# Editing an antibody Fv against an SgcJ/EcaC family oxidoreductase

The target, an SgcJ/EcaC family oxidoreductase or one domain of it: MSDASTQIEKLYRELLDFWNRQDVKGMASLFAMDGSIVGFDGSLMNGKIQMESEIGQIFAHHRTASYVGIIREIRLLRKDVALLRAVAGMVQKGENGKNRCI

The starting Fv, numbered sequentially along each chain: VH: EVQLEESGPELVKPGASVKISCKASGYSITDYAINWLRQKPGQGLEWIGWVNPRNSDYNEKFKDKATLTADTSSSIVYMHLSSLTSDDNAVYFCTRGDLGTEDRYWGEGTLLTVSS VL: DILMTQTPLSLPVSLGDQASISCRSSQSLLSYSGNTYLEWYLQKPGQSPTLLIYKVSNRASGVPDRFSGSGSGTDFTLKISRVEAEDLGVYYCFQLTQMPLTFGAGTKLEVK

The predicted pose of the binder on its target:
């Protein structure tokens, strides 16, 4: 069907896989140098370098859980821009971690 | 309740390798990483790296010196130090923490003496 | 790497004195999540370090209220309002905001 939609889904699966394997460099490799992550509490990791450092700190010093995701929507906004919406849940606890990436 | 039990003192010759262990009890080592630090005589602390059964990462300074591994079945974490010199004389600590809380657990330290 | 600079490196006191230890980082320790992961440890001879203060100003359980931590950004202070014999040893500041983790060189608190 859509080659672009398949590529976007693959990126999301890679993101979850890197997180679940605690692969800091793999996680960061999916982001542009000026990419960002916004946490559910509104916190911001702005830029690849900060992202690597803060994700590394999380894996080194916090209890971490694995996540599974259900893709709700992939919408092509432009030729080279897409929106993916997903619901992610924790495998080990009932806490809801992430709902969006990218 | 949570305890980190390190292996005993090591006396080795230059050029040898050593494997220091840290046995964790009271929690699952799949849930929290173990961090390794060293403290040379009369000096401060240096971070070596972290490890759990899924992954590890290293301070660039130590990436050619130390290898960190974990064995889930025994709940033991290991640090292998290679090509030892007198510069490696130190006490080596394993630690586990949780930055959201005050939970901090330290091994008693493993004294490594590299003697010519 | 974030350089952690402690002053003074040696702090001779009389018991009952107030003591003040400074820790300065080469970069802000404020993470973008809003947490500042600056900790203070006390190490007595032959022992592992023990946590005194986490996230700048929170006392760990069992730590007397004569210990207080303060600061923000790059400048941090540990104060001991009335030094007791059990407080003697080497104090370290420790940053966990950014990998690699880094420590100050230590401040030896000792009797004059």
């Amino acid at each position: 069907m859509s080659d672009a939609s398949t590529q976007i889904e693959k990126l999301y699966r890679e993101l979850l896989d890197f997180w679940n394997r605690q692969d800091v460099k793999g996680m960061a490799s999916l982001f542009a140098m000026d990419g960002s992550i916004v946490g559910f509490d509104g916190s911001l990791m702005n830029g690849k370098i900060q992202m690597e450092s803060e994700i590394g700190q999380i894996f080194a010093h916090h209890r971490t859980a694995s996540y599974v995701g259900i893709i709700r929507e992939i919408r092509l906004l432009r030729k080279d821009v897409a929106l993916l919406r997903a619901v992610a849940g924790m495998v080990q606890k009932g806490e809801n971690g992430k709902n969006r990436c990218i | 309740e949570v305890q980190l039990e390190e292996s005993g003192p090591e006396l080795v010759k230059p050029g040898a390798s050593v494997k220091i262990s840290c046995k964790a009890s009271g929690y699952s080592i799949t849930d929290y990483a173990i961090n390794w630090l060293r403290q040379k005589p009369g000096q401060g602390l240096e971070w070596i790296g972290w490890v759990n059964p899924r992954n590890s990462d290293y301070n660039e300074k130590f990436k050619d010196k130390a290898t960190l591994t974990a064995d889930t079945s025994s709940s033991i974490v290991y640090m292998h130090l290679s090509s030892l010199t007198s510069d490696d004389n130190a006490v080596y600590f394993c630690t586990r923490g949780d930055l959201g809380t005050e939970d901090r657990y330290w091994g008693e330290g493993t004294l490594l003496t590299v003697s010519s | 790497d974030i350089l952690m600079t402690q002053t003074p490196l040696s702090l001779p006191v009389s018991l009952g004195d107030q003591a003040s230890i400074s820790c300065r980082s080469s970069q802000s320790l404020l993470s973008y999540s809003g947490n500042t992961y600056l900790e203070w440890y006390l190490q007595k001879p032959g022992q592992s370090p023990t946590l005194l203060i986490y996230k700048v100003s929170n006392r760990a359980s069992g730590v007397p209220d004569r210990f207080s931590g303060s600061g923000s950004g790059t400048d941090f202070t540990l104060k001991i309002s009335r030094v007791e014999a059990e407080d003697l040893g080497v104090y370290y500041c420790f940053q966990l905001t950014q990998m690699p983790l880094t420590f100050g060189a230590g401040t030896k608190l000792e009797v004059k």

All structures and binding outcomes here are computed predictions, not measurements.

1. Mutant heavy-chain p.Leu99Met/p.Gly100Arg has diminished predicted binding relative to the starting design, which serves as the template. In CDR-H3, a branched side chain becomes a flexible one, and glycine gives way to a long cation. Neither design can be placed reliably on the target, so contacts cannot explain the decline. Both edits are dropped.

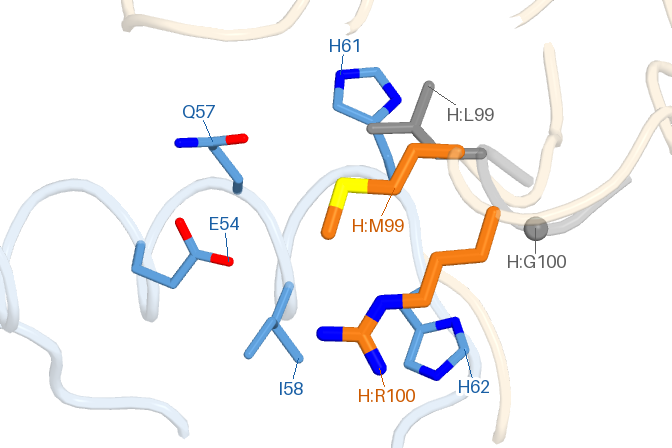
Heavy-chain p.Leu99Met/p.Gly100Arg with target Glu54, Gln57, His61 and His62, showing old side chains in gray, new ones in orange and target residues in blue. Only one of the repeated predictions is pictured each time, with dashes for its possible hydrogen bonds; the text counts only contacts that most of the models share.

2. For the mutant combining heavy-chain p.Asn35Leu and light-chain p.Ser31Lys, we would expect weaker binding than the template's. CDR-H1 loses a polar amide and CDR-L1 gains a positive charge. The binding mode remains uncertain, and the effects of the two edits cannot be separated. The template stays.

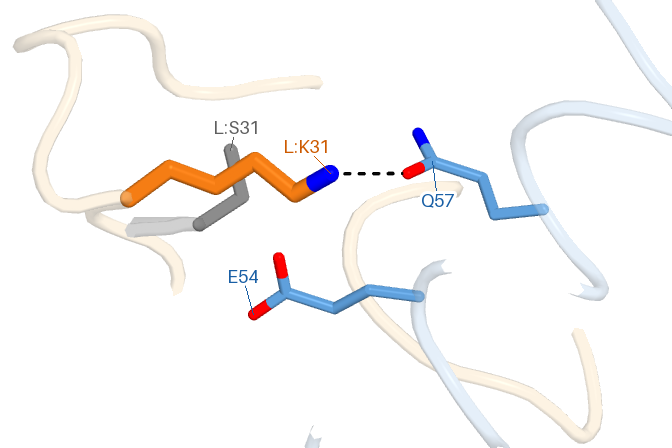
Light-chain p.Ser31Lys with target Glu54 and Gln57.

3. In the calculations, heavy-chain p.Trp50Tyr appears to compromise binding. This CDR-H2 edit substitutes a smaller aromatic ring bearing a hydroxyl. With no dependable model of either complex, the loss cannot be traced to a contact, and the template keeps its tryptophan.

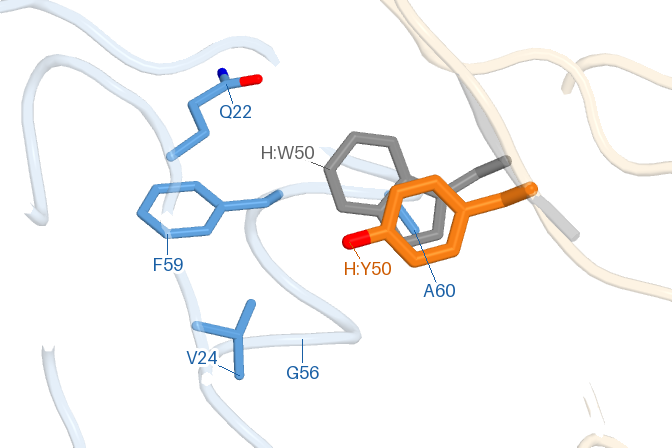
Heavy-chain p.Trp50Tyr with target Gln22, Val24, Phe59 and Ala60.

4. Heavy-chain p.Asn35Phe is evaluated with light-chain p.Tyr37His, and the result is a looser predicted binder than the template. The pair puts a bulky ring into CDR-H1 and a smaller, more polar one into CDR-L1. Again no settled orientation emerges to explain the result, and neither edit is kept.

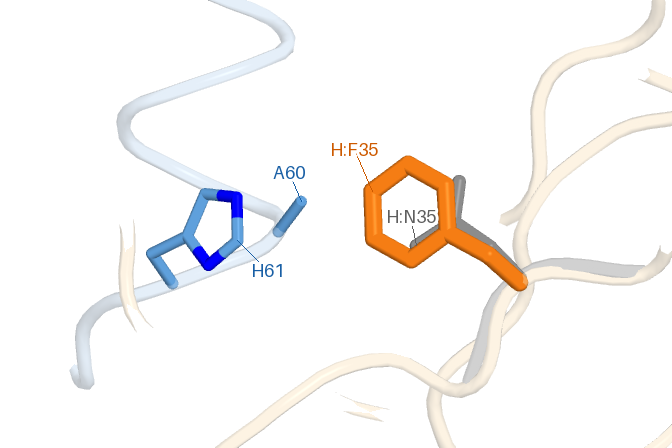
Heavy-chain p.Asn35Phe with target Ala60 and His61, the old binder superimposed on the new pose.

5. Mutant light-chain p.Tyr32Ser/p.Leu101Thr has greatly enhanced predicted binding. The Fv now adopts a well-defined position. In CDR-L1, Ser32 lies against target Leu44 and Met45 and hydrogen-bonds to target Glu54 through both side chain and backbone. In CDR-L3, Thr101 hydrogen-bonds to target His61. Small hydroxyl side chains plausibly suit these polar partners better than the larger originals, although neither edit can be credited alone. This mutant becomes the template.

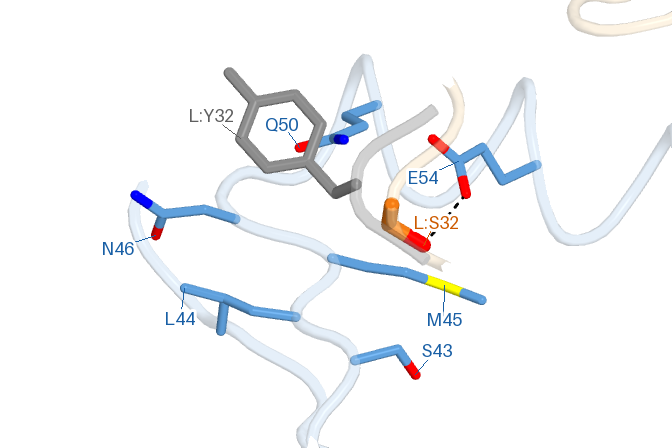
Light-chain p.Tyr32Ser with target Leu44, Met45 and Glu54.

6. With heavy-chain p.Ala33Leu, we would expect binding far weaker than the template's. Ala33, in CDR-H1, rests against Ala60 on a target helix, whereas the leucine mutant has no reliable placement. Two methyl groups in contact imply a close approach, which probably leaves no room for leucine's branches. Alanine is retained.

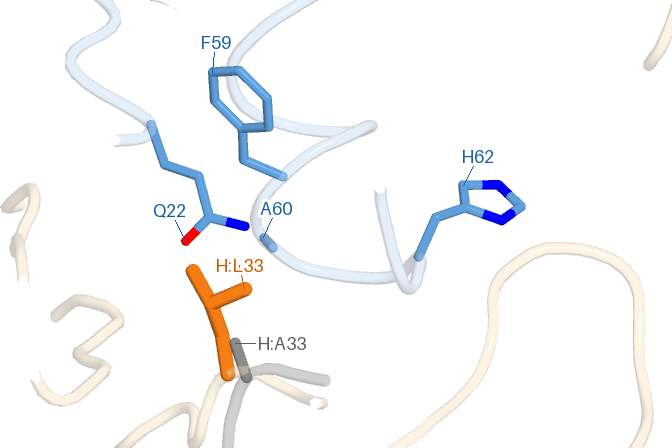
Heavy-chain p.Ala33Leu with target Gln22, Phe59, Ala60 and His62.

7. Heavy-chain p.Asn52Tyr appears to boost modelled binding. The CDR-H2 asparagine hydrogen-bonds to target Gln22. Tyrosine instead packs against Gln22 and Phe59 of the target, and hydrogen-bonds to its Phe59 backbone and Thr64. Nearby, heavy-chain Trp50 gains contact with target Gln22, while heavy-chain Arg54 shifts from target Gln22 and Thr64 to the like-charged Arg21. Light-chain Ser32 loses contact with target Met45. The ring's broader packing probably outweighs these costs, and the mutant becomes the template.

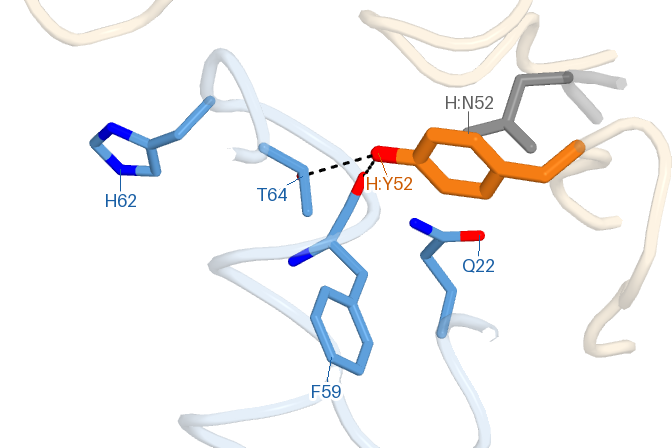
Heavy-chain p.Asn52Tyr with target Gln22, Phe59 and Thr64.

8. Evaluating heavy-chain p.Asn35Asp gives a much looser predicted binder than the template. Asn35 hydrogen-bonds to the backbone of target Ala60, and with aspartate the complex is no longer well defined. The two side chains are nearly the same size, so chemistry is the likely cause: an amide can donate a hydrogen bond to a backbone carbonyl, while a carboxylate cannot and is costly to bury. Asparagine stays.

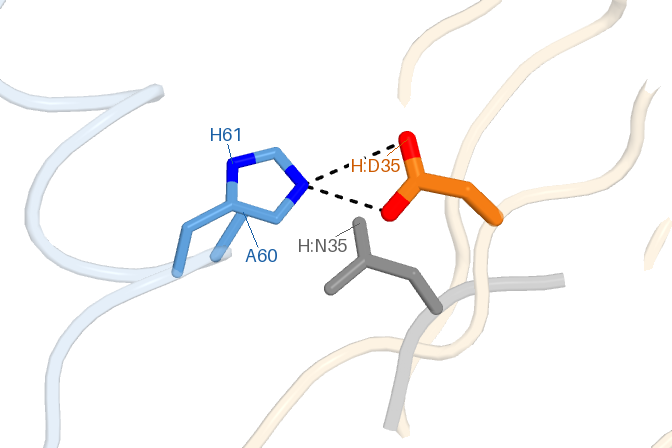
Heavy-chain p.Asn35Asp with target Ala60 and His61.

9. Mutant heavy-chain p.Arg54Asp/p.Asn55Leu has sharply diminished predicted binding. In CDR-H2, Asp54 replaces the like-charge contact at target Arg21 with a salt bridge to target Arg63. Leu55 still touches target Gln22, but lacks asparagine's hydrogen bond to the target's Arg21 backbone and its packing against Asp23. Heavy-chain Trp50 also leaves target Gln22, and light-chain Thr101 switches from target His61 to Gln57. The salt bridge and new light-chain backbone hydrogen bonds seem not to repay the disturbance around the target's Gln22 loop. Neither edit can be blamed alone, and both are dropped.

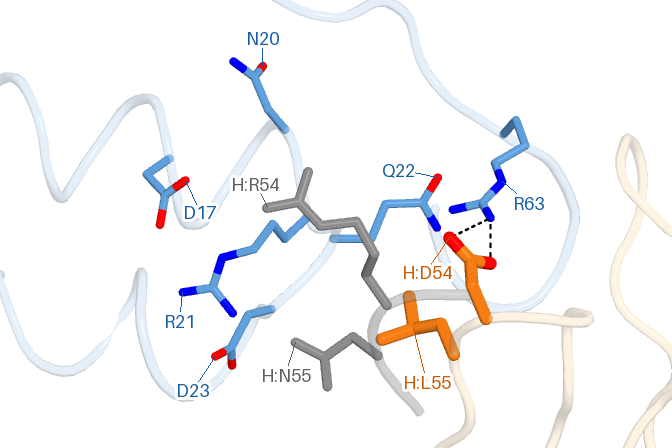
Heavy-chain p.Arg54Asp/p.Asn55Leu with target Arg21, Gln22, Asp23 and Arg63.

10. For heavy-chain p.Asp98Ser, expected binding is weaker than the template's. Asp98, in CDR-H3, only grazes target His61, His62 and Arg63. Serine grazes His61 alone, although heavy-chain Leu99 gains packing against target Gln57. Such faint contacts explain little, but the negative charge may complement this histidine- and arginine-bearing stretch or help shape CDR-H3. Aspartate is kept.

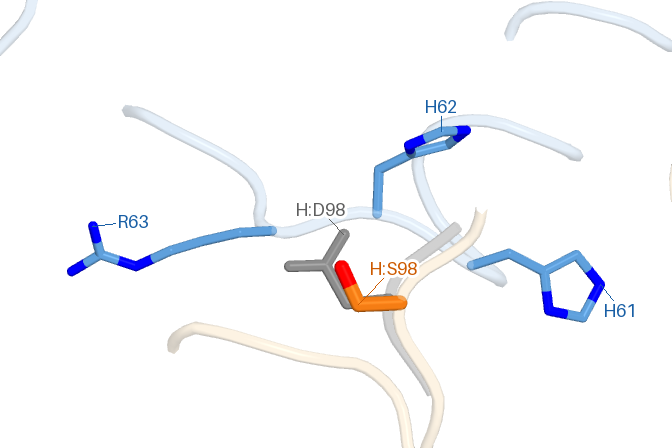
Heavy-chain p.Asp98Ser with target His61, His62 and Arg63.

11. Light-chain p.Thr97His appears roughly neutral for predicted binding. Either side chain at this CDR-L3 position merely brushes target Gln57. Meanwhile, light-chain Ser32 trades a hydrogen bond to target Glu54 for one to the target's Leu44 backbone. Position 97 seems too peripheral for the larger ring to matter, and the template is unchanged.

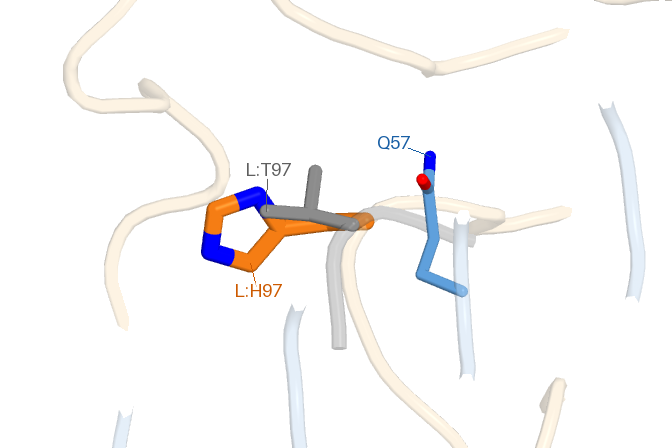
Light-chain p.Thr97His with target Gln57.

12. When heavy-chain p.Tyr52Phe is evaluated, the mutant is predicted to bind about as tightly as the template. Removing the hydroxyl removes the hydrogen bonds to the target's Phe59 backbone and Thr64, but the ring still packs against target Gln22 and Phe59, and now Thr64 too. This suggests that the earlier gain over asparagine comes mainly from the aromatic ring. Tyrosine remains in the template.

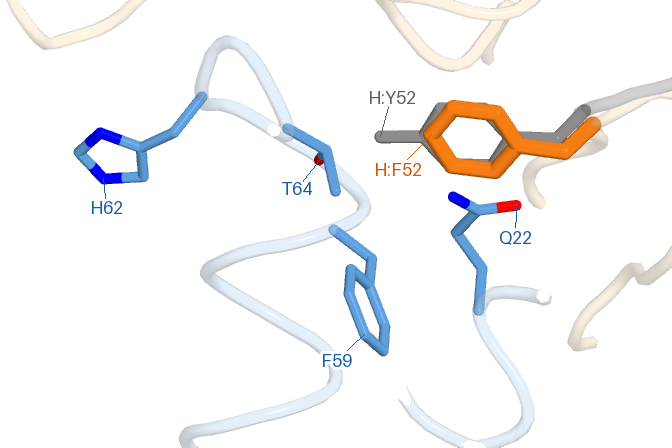
Heavy-chain p.Tyr52Phe with target Gln22, Phe59 and Thr64.

13. The mutant pairing heavy-chain p.Asn35Phe with light-chain p.Tyr37Asn has greatly diminished predicted binding. In the template, Asn35 bonds to the target's Ala60 backbone, while Tyr37 makes only glancing contact with target Gln57 and His62. The mutant has no trustworthy orientation. Phenylalanine, like aspartate, cannot donate that hydrogen bond and may also crowd the site, though the light-chain edit could contribute. Both are discarded.

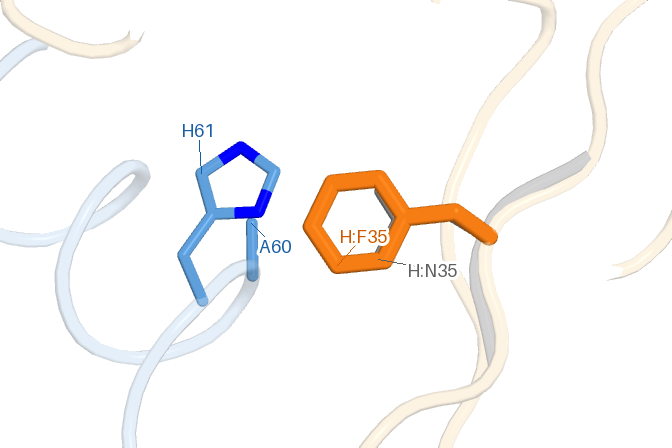
Heavy-chain p.Asn35Phe with target Ala60 and His61, the mutant superimposed on the template's pose.

14. For heavy-chain p.Trp50Tyr on the current template, we would expect stronger binding. Tryptophan packs against target Gln22, Val24, Phe59 and Ala60. Tyrosine keeps the Phe59 and Ala60 contacts and hydrogen-bonds to the Gln22 backbone. Heavy-chain Asp57 now touches target Val24 and forms a salt bridge with target Lys25, and the heavy-chain Thr30 backbone bonds to target Gln22, although heavy-chain Tyr32 leaves target His62. The smaller ring may let CDR-H2 settle closer. The same edit lowers predicted binding in mutant 3, so its benefit probably depends on edits adopted since. This mutant becomes the template.

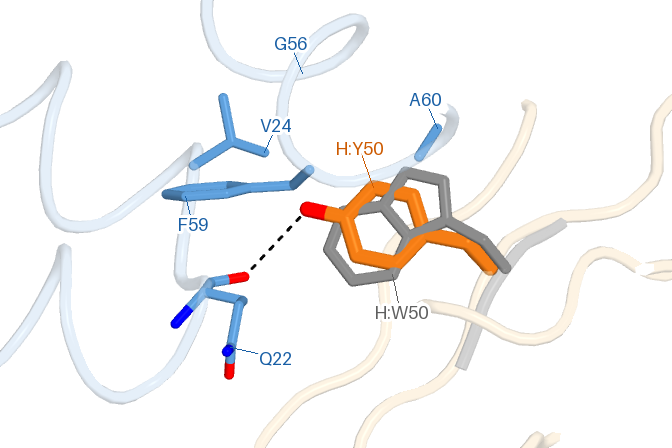
Heavy-chain p.Trp50Tyr with target Gln22, Val24, Phe59 and Ala60.

15. In the model, heavy-chain p.Ala33Lys/p.Tyr52Arg appears to compromise binding severely. The template's Ala33 meets target Ala60, and its Tyr52 lies against target Gln22 and Phe59, bonding to the latter's backbone. With long cations at both positions, no reliable complex is found. Lysine may overfill the space as leucine seems to, and arginine may be a poor substitute for a ring, but their effects are not separated. Neither is kept.

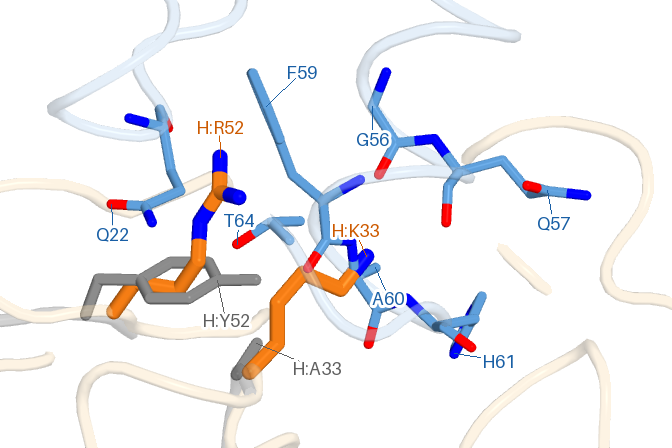
Heavy-chain p.Ala33Lys/p.Tyr52Arg with target Gln22, Phe59 and Ala60, the mutant superimposed on the template's pose.

The best design is mutant 14, which carries heavy-chain p.Trp50Tyr/p.Asn52Tyr and light-chain p.Tyr32Ser/p.Leu101Thr. Its interface is modelled with confidence, and its predicted binding is far stronger than the starting design's.

Its sequence: VH: EVQLEESGPELVKPGASVKISCKASGYSITDYAINWLRQKPGQGLEWIGYVYPRNSDYNEKFKDKATLTADTSSSIVYMHLSSLTSDDNAVYFCTRGDLGTEDRYWGEGTLLTVSS VL: DILMTQTPLSLPVSLGDQASISCRSSQSLLSSSGNTYLEWYLQKPGQSPTLLIYKVSNRASGVPDRFSGSGSGTDFTLKISRVEAEDLGVYYCFQLTQMPTTFGAGTKLEVK

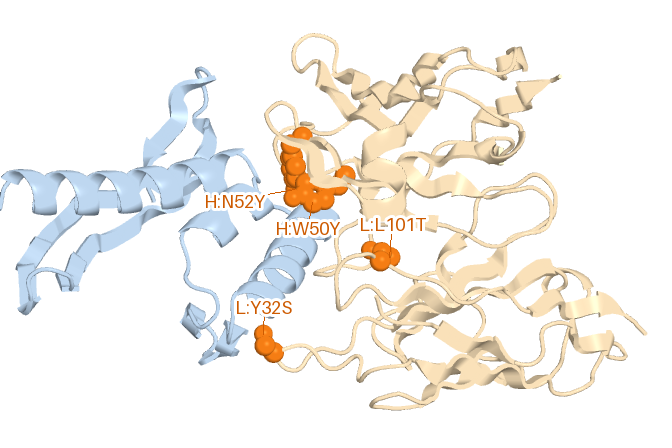
The final complex, with the target in pale blue, the binder in pale orange and side chains that differ from the start as orange spheres.

The predictions favor a close fit to the target surface spanning Ser53 to Thr64 and to the neighboring Gln22 loop. Opposite target Ala60, they favor a small side chain at heavy-chain 33 and asparagine's neutral hydrogen-bond donor at heavy-chain 35. Against target Gln22 and Phe59, they favor aromatic rings: tyrosine or phenylalanine at heavy-chain 52, and tyrosine at heavy-chain 50 once the other adopted edits are present. Small hydroxyl side chains at light-chain 32 and 101, tested only together, suit target Glu54 and His61.

In the final model, salt bridges link heavy-chain Asp31, Arg54 and Asp57 to target Arg63, Asp17 and Lys25, respectively. Heavy-chain Leu99 and light-chain Leu96 pack against target His61, and light-chain Met99 lies along the target helix from Ser53 to Ala60, though none of these residues is tested alone. Light-chain 97 accepts threonine or histidine.

The predictions disfavor bulk at heavy-chain 33, replacing the amide at heavy-chain 35, swapping aspartate for serine at heavy-chain 98, and exchanging the heavy-chain Arg54 and Asn55 pair for aspartate and leucine, even though that creates a salt bridge.